Target, a DNA-binding MurR/RpiR family transcriptional regulator (possibly just one domain): MLPFSSPQTSPSIRDLKQLIAERRIDFPALPEKAMRLLLSQPEIIAFGTLQSVARSCGVSGTTIMRLASRSGYSSFKEMKGAFRQYLISVARMNQ

Starting binder, a 90-residue minibinder: MKKSKFSKSERKKERRRKKLYKLLRLLAAMGRGEGKEFKKFEEIYSSGPSPEEKEEELEEIVDFLKFAIELLKEILKQLYKIIEEIIKEA

The two are predicted to dock like this:
């Protein structure tokens, strides 16, 4: 009937970190550099704009959009929202 | 003058300092990010009413405020726990 019509939830940053660690997702050099920075400092994107994030990461806005697409997000806004939830979870952790 | 190795109490205080620093860094990031959102809010108000543009921009501001409030609640919760630990140690 319908093969898989249920919507996929946005990938969580935690799941994305796991896929990267398991080498199940590859990034070209520039998107990889940007992702490393955003994972270490998620406030950059959580409080940023496409242009400010690109500037902070030292890449083009197109590279940030490619990063979002390769990570499974349909938009920069969706990726930003995922990082906002990640930042809340990091603040919540007992470490 | 002898330097003892790190005791359990000193390791606990070191972890507490690191946690406090992380929380203060997040507060500082909120202040820097807030400037961009406040500038956008000021532009909407100073331009006068433009119904369609203002509705979409206000949704973005509301989304930001929801995120900022939730993050602030977590930061304050963690700071309160740190304060309680300090008081119990006194």
């Amino acid at each position: 009937m319908l093969p898989f019509s249920s919507p996929q939830t946005s990938p969580s940053i935690r799941d994305l970190k796991q896929l990267i660690a398991e080498r199940r997702i590859d990034f070209p050099a520039l998107p990889e550099k940007a992702m490393r920075l955003l994972l270490s400092q998620p406030e950059i994107i959580a409080f940023g704009t496409l242009q400010s994030v690109a500037r902070s990461c030292g890449v083009s806005g197109t590279t940030i959009m490619r990063l979002a697409s390769r990570s499974g997000y349909s938009s920069f806004k969706e990726m930003k929202g995922a990082f906002r939830q990640y930042l809340i979870s990091v603040a919540r952790m007992n470490q | 003058m002898k330097k003892s190795k790190f005791s359990k109490s000193e390791r606990k205080k070191e972890r507490r300092r690191k946690k406090l620093y992380k929380l203060l860094r997040l507060l500082a990031a909120m202040g820097r990010g807030e400037g961009k959102e406040f500038k956008k809010f000021e532009e909407i108000y100073s331009s006068g009413p433009s119904p369609e543009e203002k509705e979409e921009e206000l949704e973005e501001i509301v989304d930001f405020l929801k995120f900022a409030i939730e993050l602030l609640k977590e930061i304050l919760k963690q700071l309160y726990k740190i304060i309680e630990e300090i008081i119990k140690e006194a």

The binder lays two helices against the target. From helix 2, F67 rests among target A46, F47, R84, L87 and I88, flanked by F64 and L71, while E70 and E74 form salt bridges with target R92. From helix 1, L26, A29 and M30 add packing, and R25 pairs with target E43.

Every structure and every change in binding here comes from computation, not measurement. Each mutant is compared with the parent, the best binder so far.

## Mutant 1

Q: What does E37->S/F67->R/E74->A do to the starting binder?

A: Computed binding goes down sharply, and no reliable pose emerges. E37 only grazed the target, but arginine brings charge to the largely nonpolar seat of F67, and alanine cannot pair with target R92. Either could be costly.

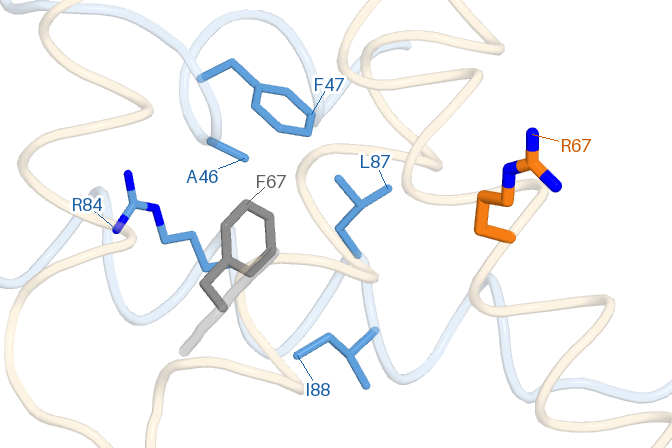
F67->R laid onto the parent's pose near target F47, R84 and L87, with the old side chain gray, the new orange and target residues blue. The close-ups each come from a single predicted structure, whose polar contacts are dashed; some don't hold up in repeat predictions, and the text doesn't count them.

## Mutant 2

Q: And L26->Y/F67->W/E74->I?

A: This mutant is predicted to bind more weakly, with its placement uncertain. Larger rings replace L26, which lay on target L87, and F67, while the acid facing target R92 disappears. Crowding and lost charge are both plausible causes.

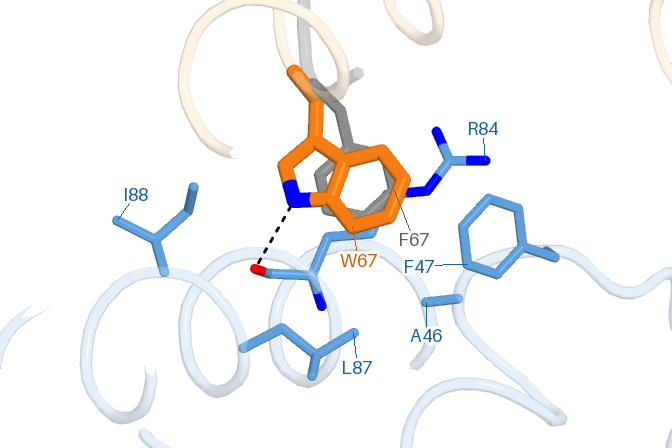
F67->W among target A46, F47, R84, L87 and I88.

## Mutant 3

Q: How does E74->D fare alone?

A: Computed binding goes down, leaving no dependable pose. Aspartate keeps the charge but is one carbon shorter. Glutamate both lay against target R92 and formed a salt bridge with it, so reach probably matters.

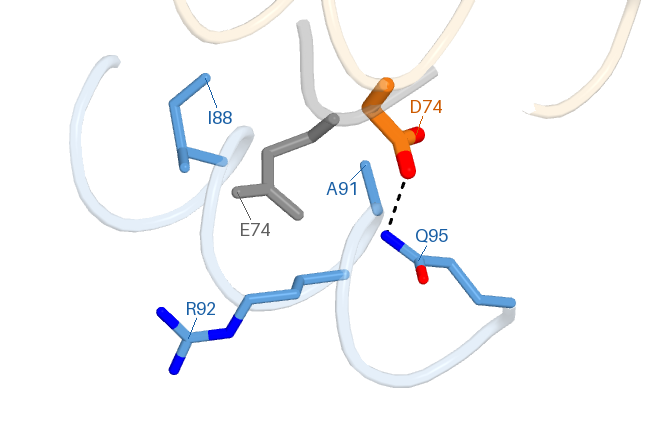
E74->D near target I88, A91 and R92.

## Mutant 4

Q: What about F67->I?

A: The mutant is predicted to bind more weakly, and its position is unresolved. Isoleucine is hydrophobic too, but short and branched. It probably cannot span the surface from target F47 to I88 as the flat ring does.

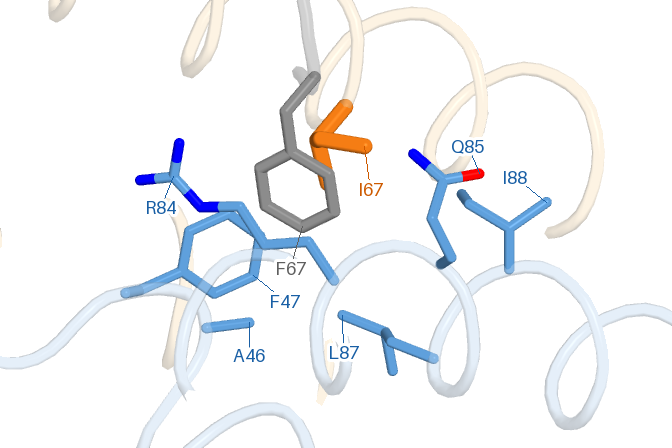
F67->I among target A46, F47, R84, L87 and I88.

## Mutant 5

Q: What follows from D63->E/F67->W/E74->D?

A: Computed binding goes down steeply, with no trustworthy pose. D63 only skimmed target K77 and R84. The shortened acid at 74 already hurt alone, and replacing F67 may compound that.

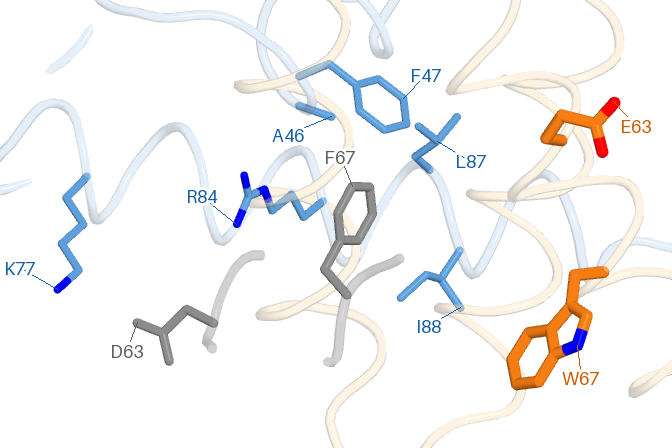
F67->W and D63->E laid onto the parent's pose near target F47, K77 and R84.

## Mutant 6

Q: What happens with D63->W?

A: It is predicted to bind more weakly, and the model cannot place it with confidence. The aspartate's light contacts explain little, though an acid may suit the nearby target K77 and R84 better than a bulky ring does.

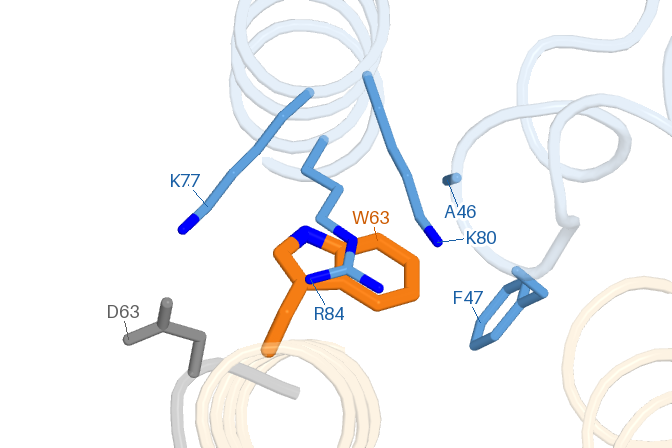
D63->W laid onto the parent's pose near target K77, K80 and R84.

## Mutant 7

Q: What does F64->N do?

A: Computed binding goes up. Phenylalanine simply leaned on target F47. Asparagine keeps that contact and hydrogen-bonds to the F47 backbone and to target R84, suggesting that this spot rewards a small polar group.

The pose shifts too. Binder L26 moves onto target V90 and A91, and binder R32 replaces R25 as the partner of target E43. This mutant becomes the parent.

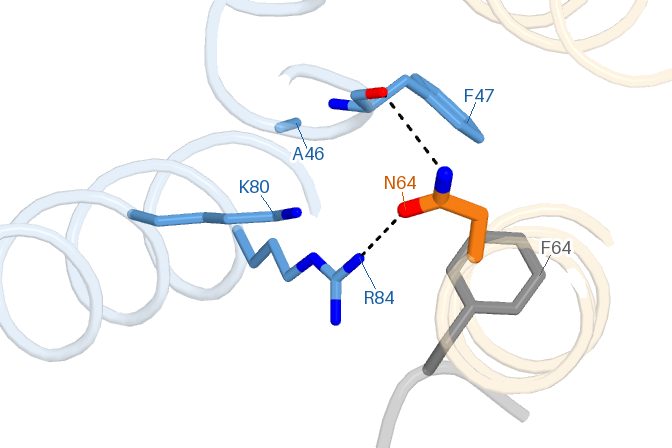
F64->N beside target A46, F47, K80 and R84.

## Mutant 8

Q: On this parent, what comes of L26->I/E60->L?

A: Computed binding holds about level. Isoleucine covers target V90 and A91 as leucine did, and L60 rests on target T49, which glutamate only brushed. The added contact brings no evident gain, so the parent stays.

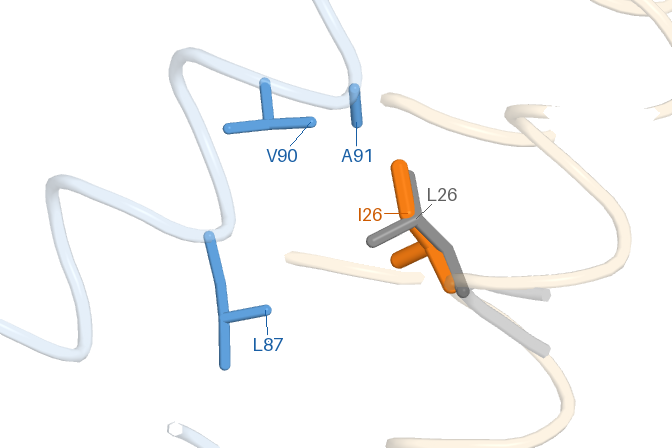
L26->I near target L87, V90 and A91.

## Mutant 9

Q: And N64->W/F67->E/E70->Q?

A: The mutant is predicted to bind far more weakly, without a settled pose. Tryptophan cannot reproduce the amide's hydrogen bonds, glutamate puts charge where F67 met target F47 and L87, and E70, which lay on target I88, turns neutral. Their shares cannot be separated.

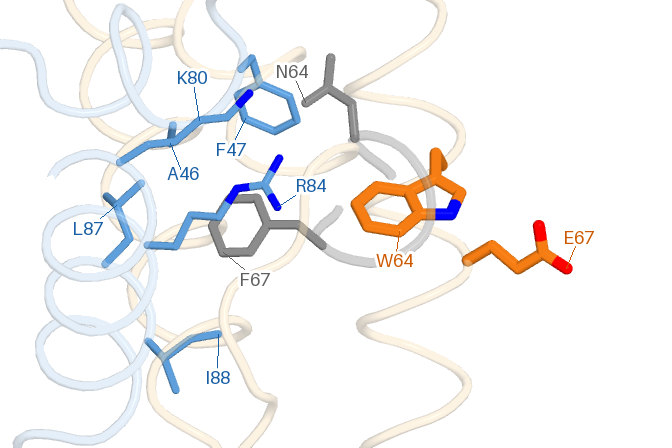
N64->W and F67->E laid onto the parent's pose near target F47, R84 and L87.

## Mutant 10

Q: How does K22->R/F67->M/E74->K compare?

A: Down goes computed binding, by a wide margin, and the pose is uncertain. Arginine is a mild change for the lysine on target V90. However, methionine lacks the ring of F67, and K74 would likely repel target R92.

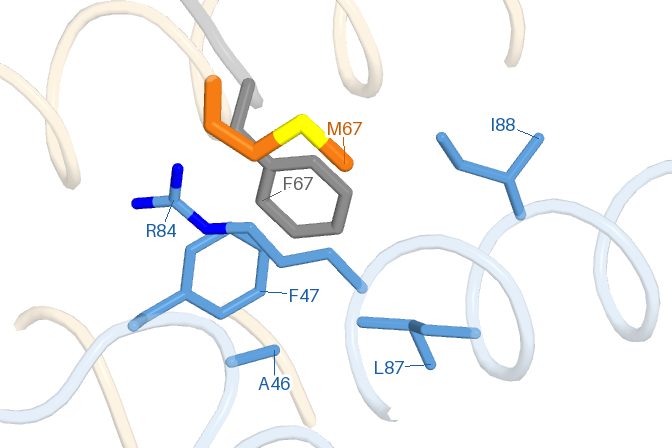
F67->M among target A46, F47, R84, L87 and I88.

## Mutant 11

Q: What about L26->R/F67->I/Q78->D?

A: It is predicted to bind much more weakly, with no convincing placement. F67->I was already unfavorable in the starting binder, and arginine seems ill suited to the nonpolar target V90 and A91 beneath L26. Q78 had only glancing contacts.

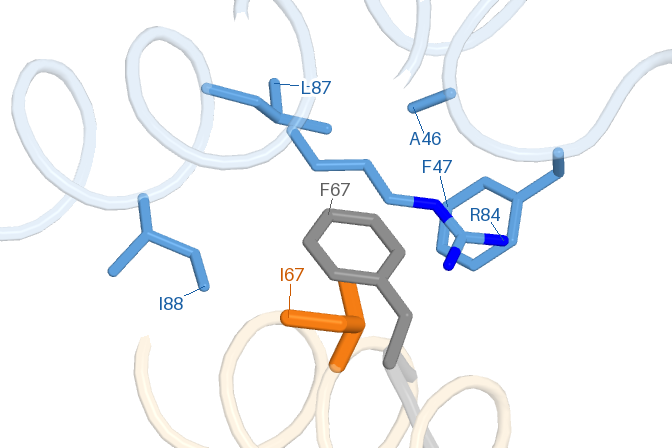
F67->I beside target F47, R84, L87 and I88.

## Mutant 12

Q: What does D63->M do?

A: Computed binding goes down. In this parent, D63 forms a salt bridge with target R84, which methionine merely brushes. Binder N64 also loses its bond to the target F47 backbone, and binder R25 replaces R32 at target E43. The acid may help hold its neighbor in position.

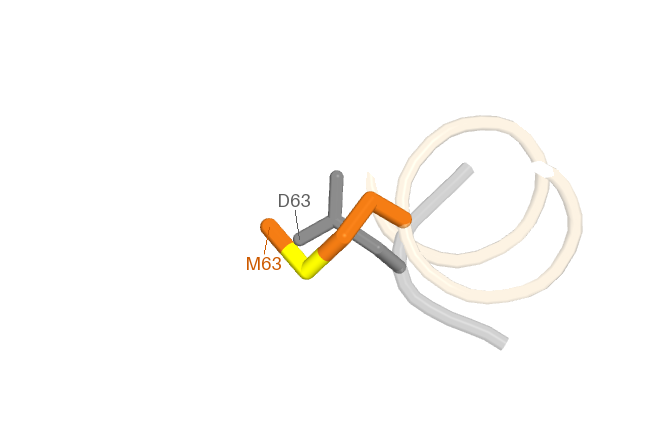
D63->M with the old binder laid onto the new pose and no target residue close enough to draw.

## Mutant 13

Q: What is the effect of K22->I/K40->R?

A: The mutant is predicted to bind more tightly. Lysine 22 lay on target V90, whereas isoleucine meets target M93, a reasonable hydrophobic match. R40 just reaches target T49 and R55, where lysine made no lasting contact, and binder E37 settles on target F47. Neither mutation is tested alone, and both pass into the new parent.

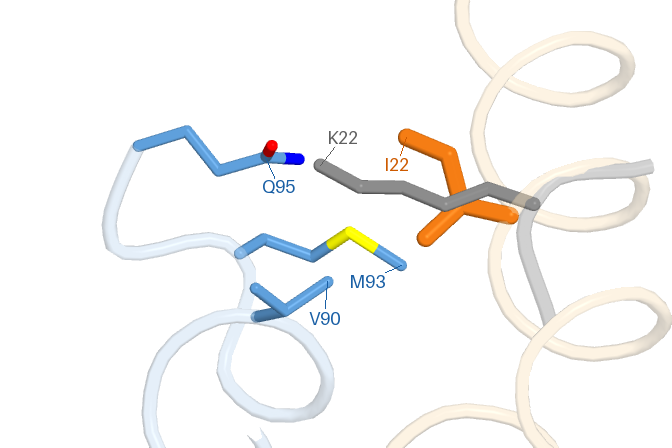
K22->I near target V90, M93 and Q95.

## Mutant 14

Q: And K19->E/D63->I/I75->L?

A: Computed binding goes down. E19 loses the lysine's contact with target M93, I63 gives up the salt bridge to target R84, and position 75 still only grazes target A91. The pose shifts, taking binder I22 and L23 off target M93. The lost bridge echoes D63->M, but may not be the whole cause.

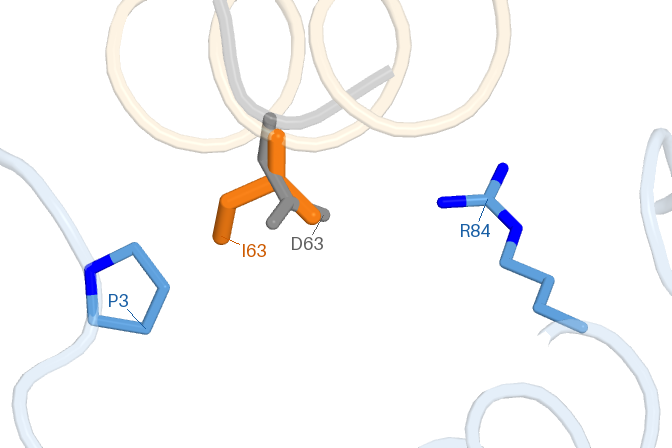
D63->I with the old binder laid onto the new pose, near target P3 and R84.

## Mutant 15

Q: What happens with K19->H/G33->A/E37->Q?

A: This mutant is predicted to bind more tightly. Histidine keeps the contact with target M93 and adds a hydrogen bond to the target A91 backbone. Alanine's methyl group rests on target F47, which glycine hardly reached. Q37 gives up the glutamate's contacts with target F47, G48 and S52. The gains apparently outweigh that loss, and all three mutations enter the parent.

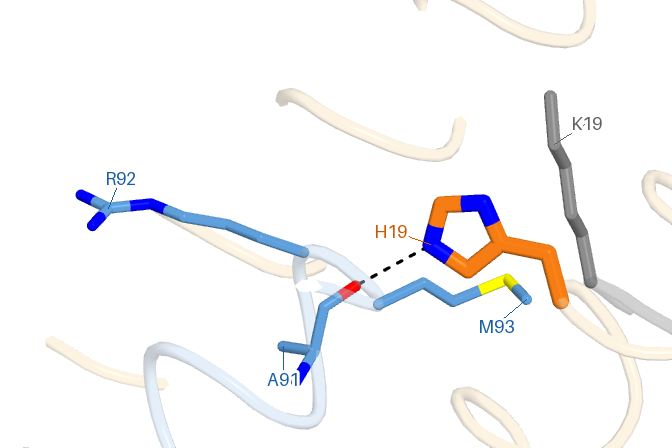
K19->H beside target A91, R92 and M93.

## Mutant 16

Q: What does A29->K change?

A: Computed binding is essentially unchanged. Lysine keeps the alanine's contact with target E43 and adds a salt bridge, but binder R32 loses its own bridge to that acid. One partner seems to replace another, and the parent stays.

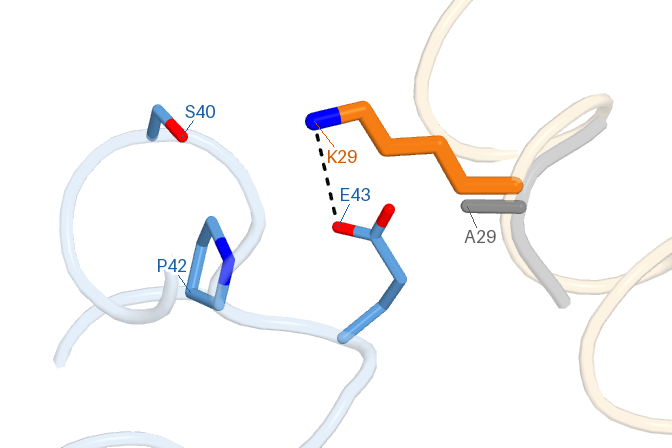
A29->K near target S40, P42 and E43.

## Mutant 17

Q: How about H19->W/A68->I?

A: The mutant is predicted to bind far more weakly. W19 retains the histidine's contacts and reaches target N94, while I68 still touches target F47. Yet binder I22 and L26 leave target V90, and binder E74 leaves target I88. Added bulk may pry the surfaces apart, though the contacts hardly account for so large a drop.

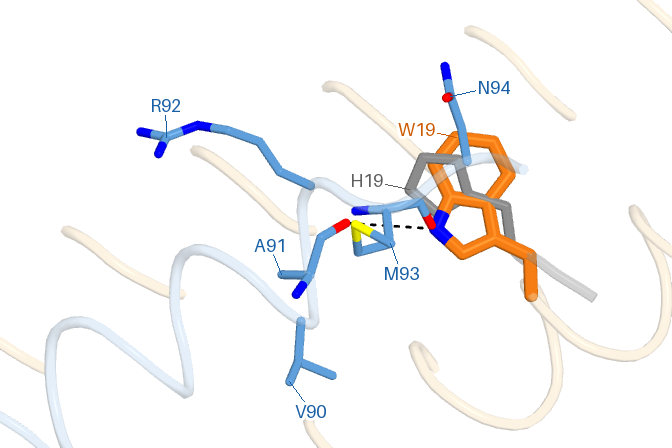
H19->W near target A91, M93 and N94.

## Mutant 18

Q: And G35->A/Y45->I/Q78->K?

A: Computed binding goes down. Positions 35 and 45 make no sustained target contact before or after. Q78 lay against target R92, which lysine only skims, perhaps because like charges repel. Binder I22 also slips off target V90, and effects on the binder's fold remain possible.

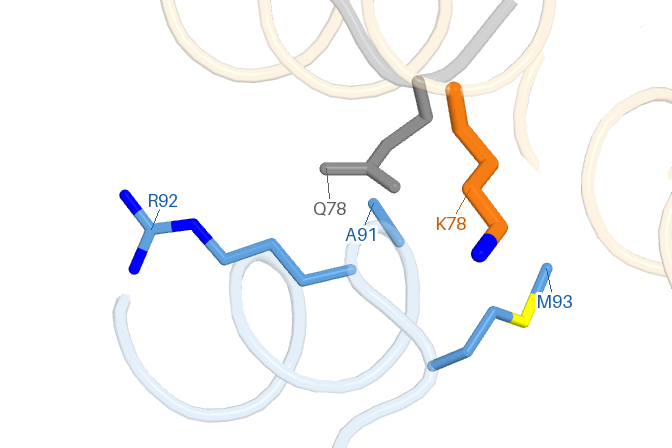
Q78->K near target A91, R92 and M93.

## Mutant 19

Q: What comes of R11->Q/K12->R/L24->H?

A: Computed binding stays about the same. None of these positions engages the target steadily with either side chain, which fits the result. The parent stays.

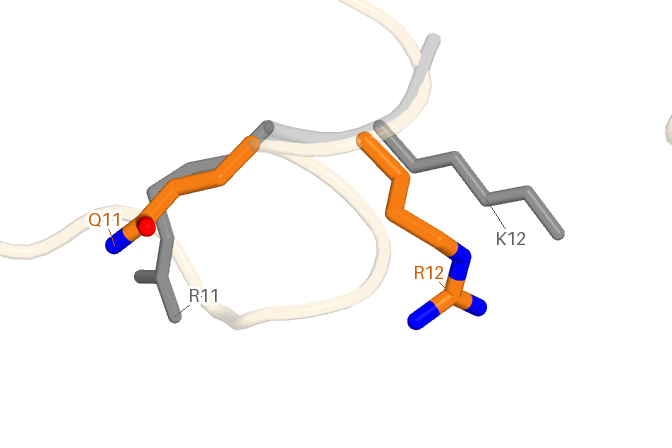
R11->Q and K12->R, with no target residue close enough to draw.

## What the target wants

The best design is mutant 15, carrying K19->H/K22->I/G33->A/E37->Q/K40->R/F64->N. It is predicted to bind far more tightly than the starting binder, with a confidently modelled interface.

Final binder: MKKSKFSKSERKKERRRKHLYILLRLLAAMGRAEGKQFKRFEEIYSSGPSPEEKEEELEEIVDNLKFAIELLKEILKQLYKIIEEIIKEA

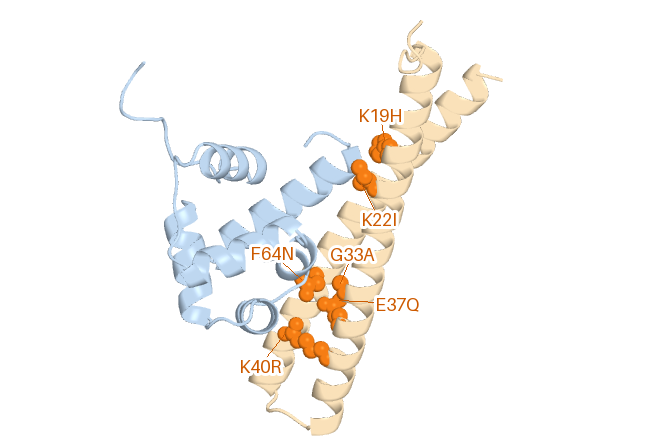
The final complex, with the target pale blue, the binder pale orange and side chains that differ from the start as orange spheres.

The predictions favor phenylalanine at binder position 67, seated among target A46, F47, R84, L87 and I88. Every mutant replacing it fares worse, although only isoleucine is tried alone. Beside it they favor N64, hydrogen-bonding to the target F47 backbone, K80 and R84, and the acid D63, paired with target R84. Position 74 is best left as glutamate, long enough to engage target R92.

On helix 1, the modelled interface uses hydrophobic I22, L23 and L26 against target V90, A91 and M93, with H19 bonding to the target A91 backbone. Binder M30 and A33 cover target F47, and one positive partner for target E43 appears sufficient. The support for H19, I22 and A33 comes only from combined mutations.

The predictions argue against shortening E74 or removing the acid at 63. More tentatively, they disfavor charge at 26 or 67, lysine facing target R92, and added bulk at 19 and 68 together.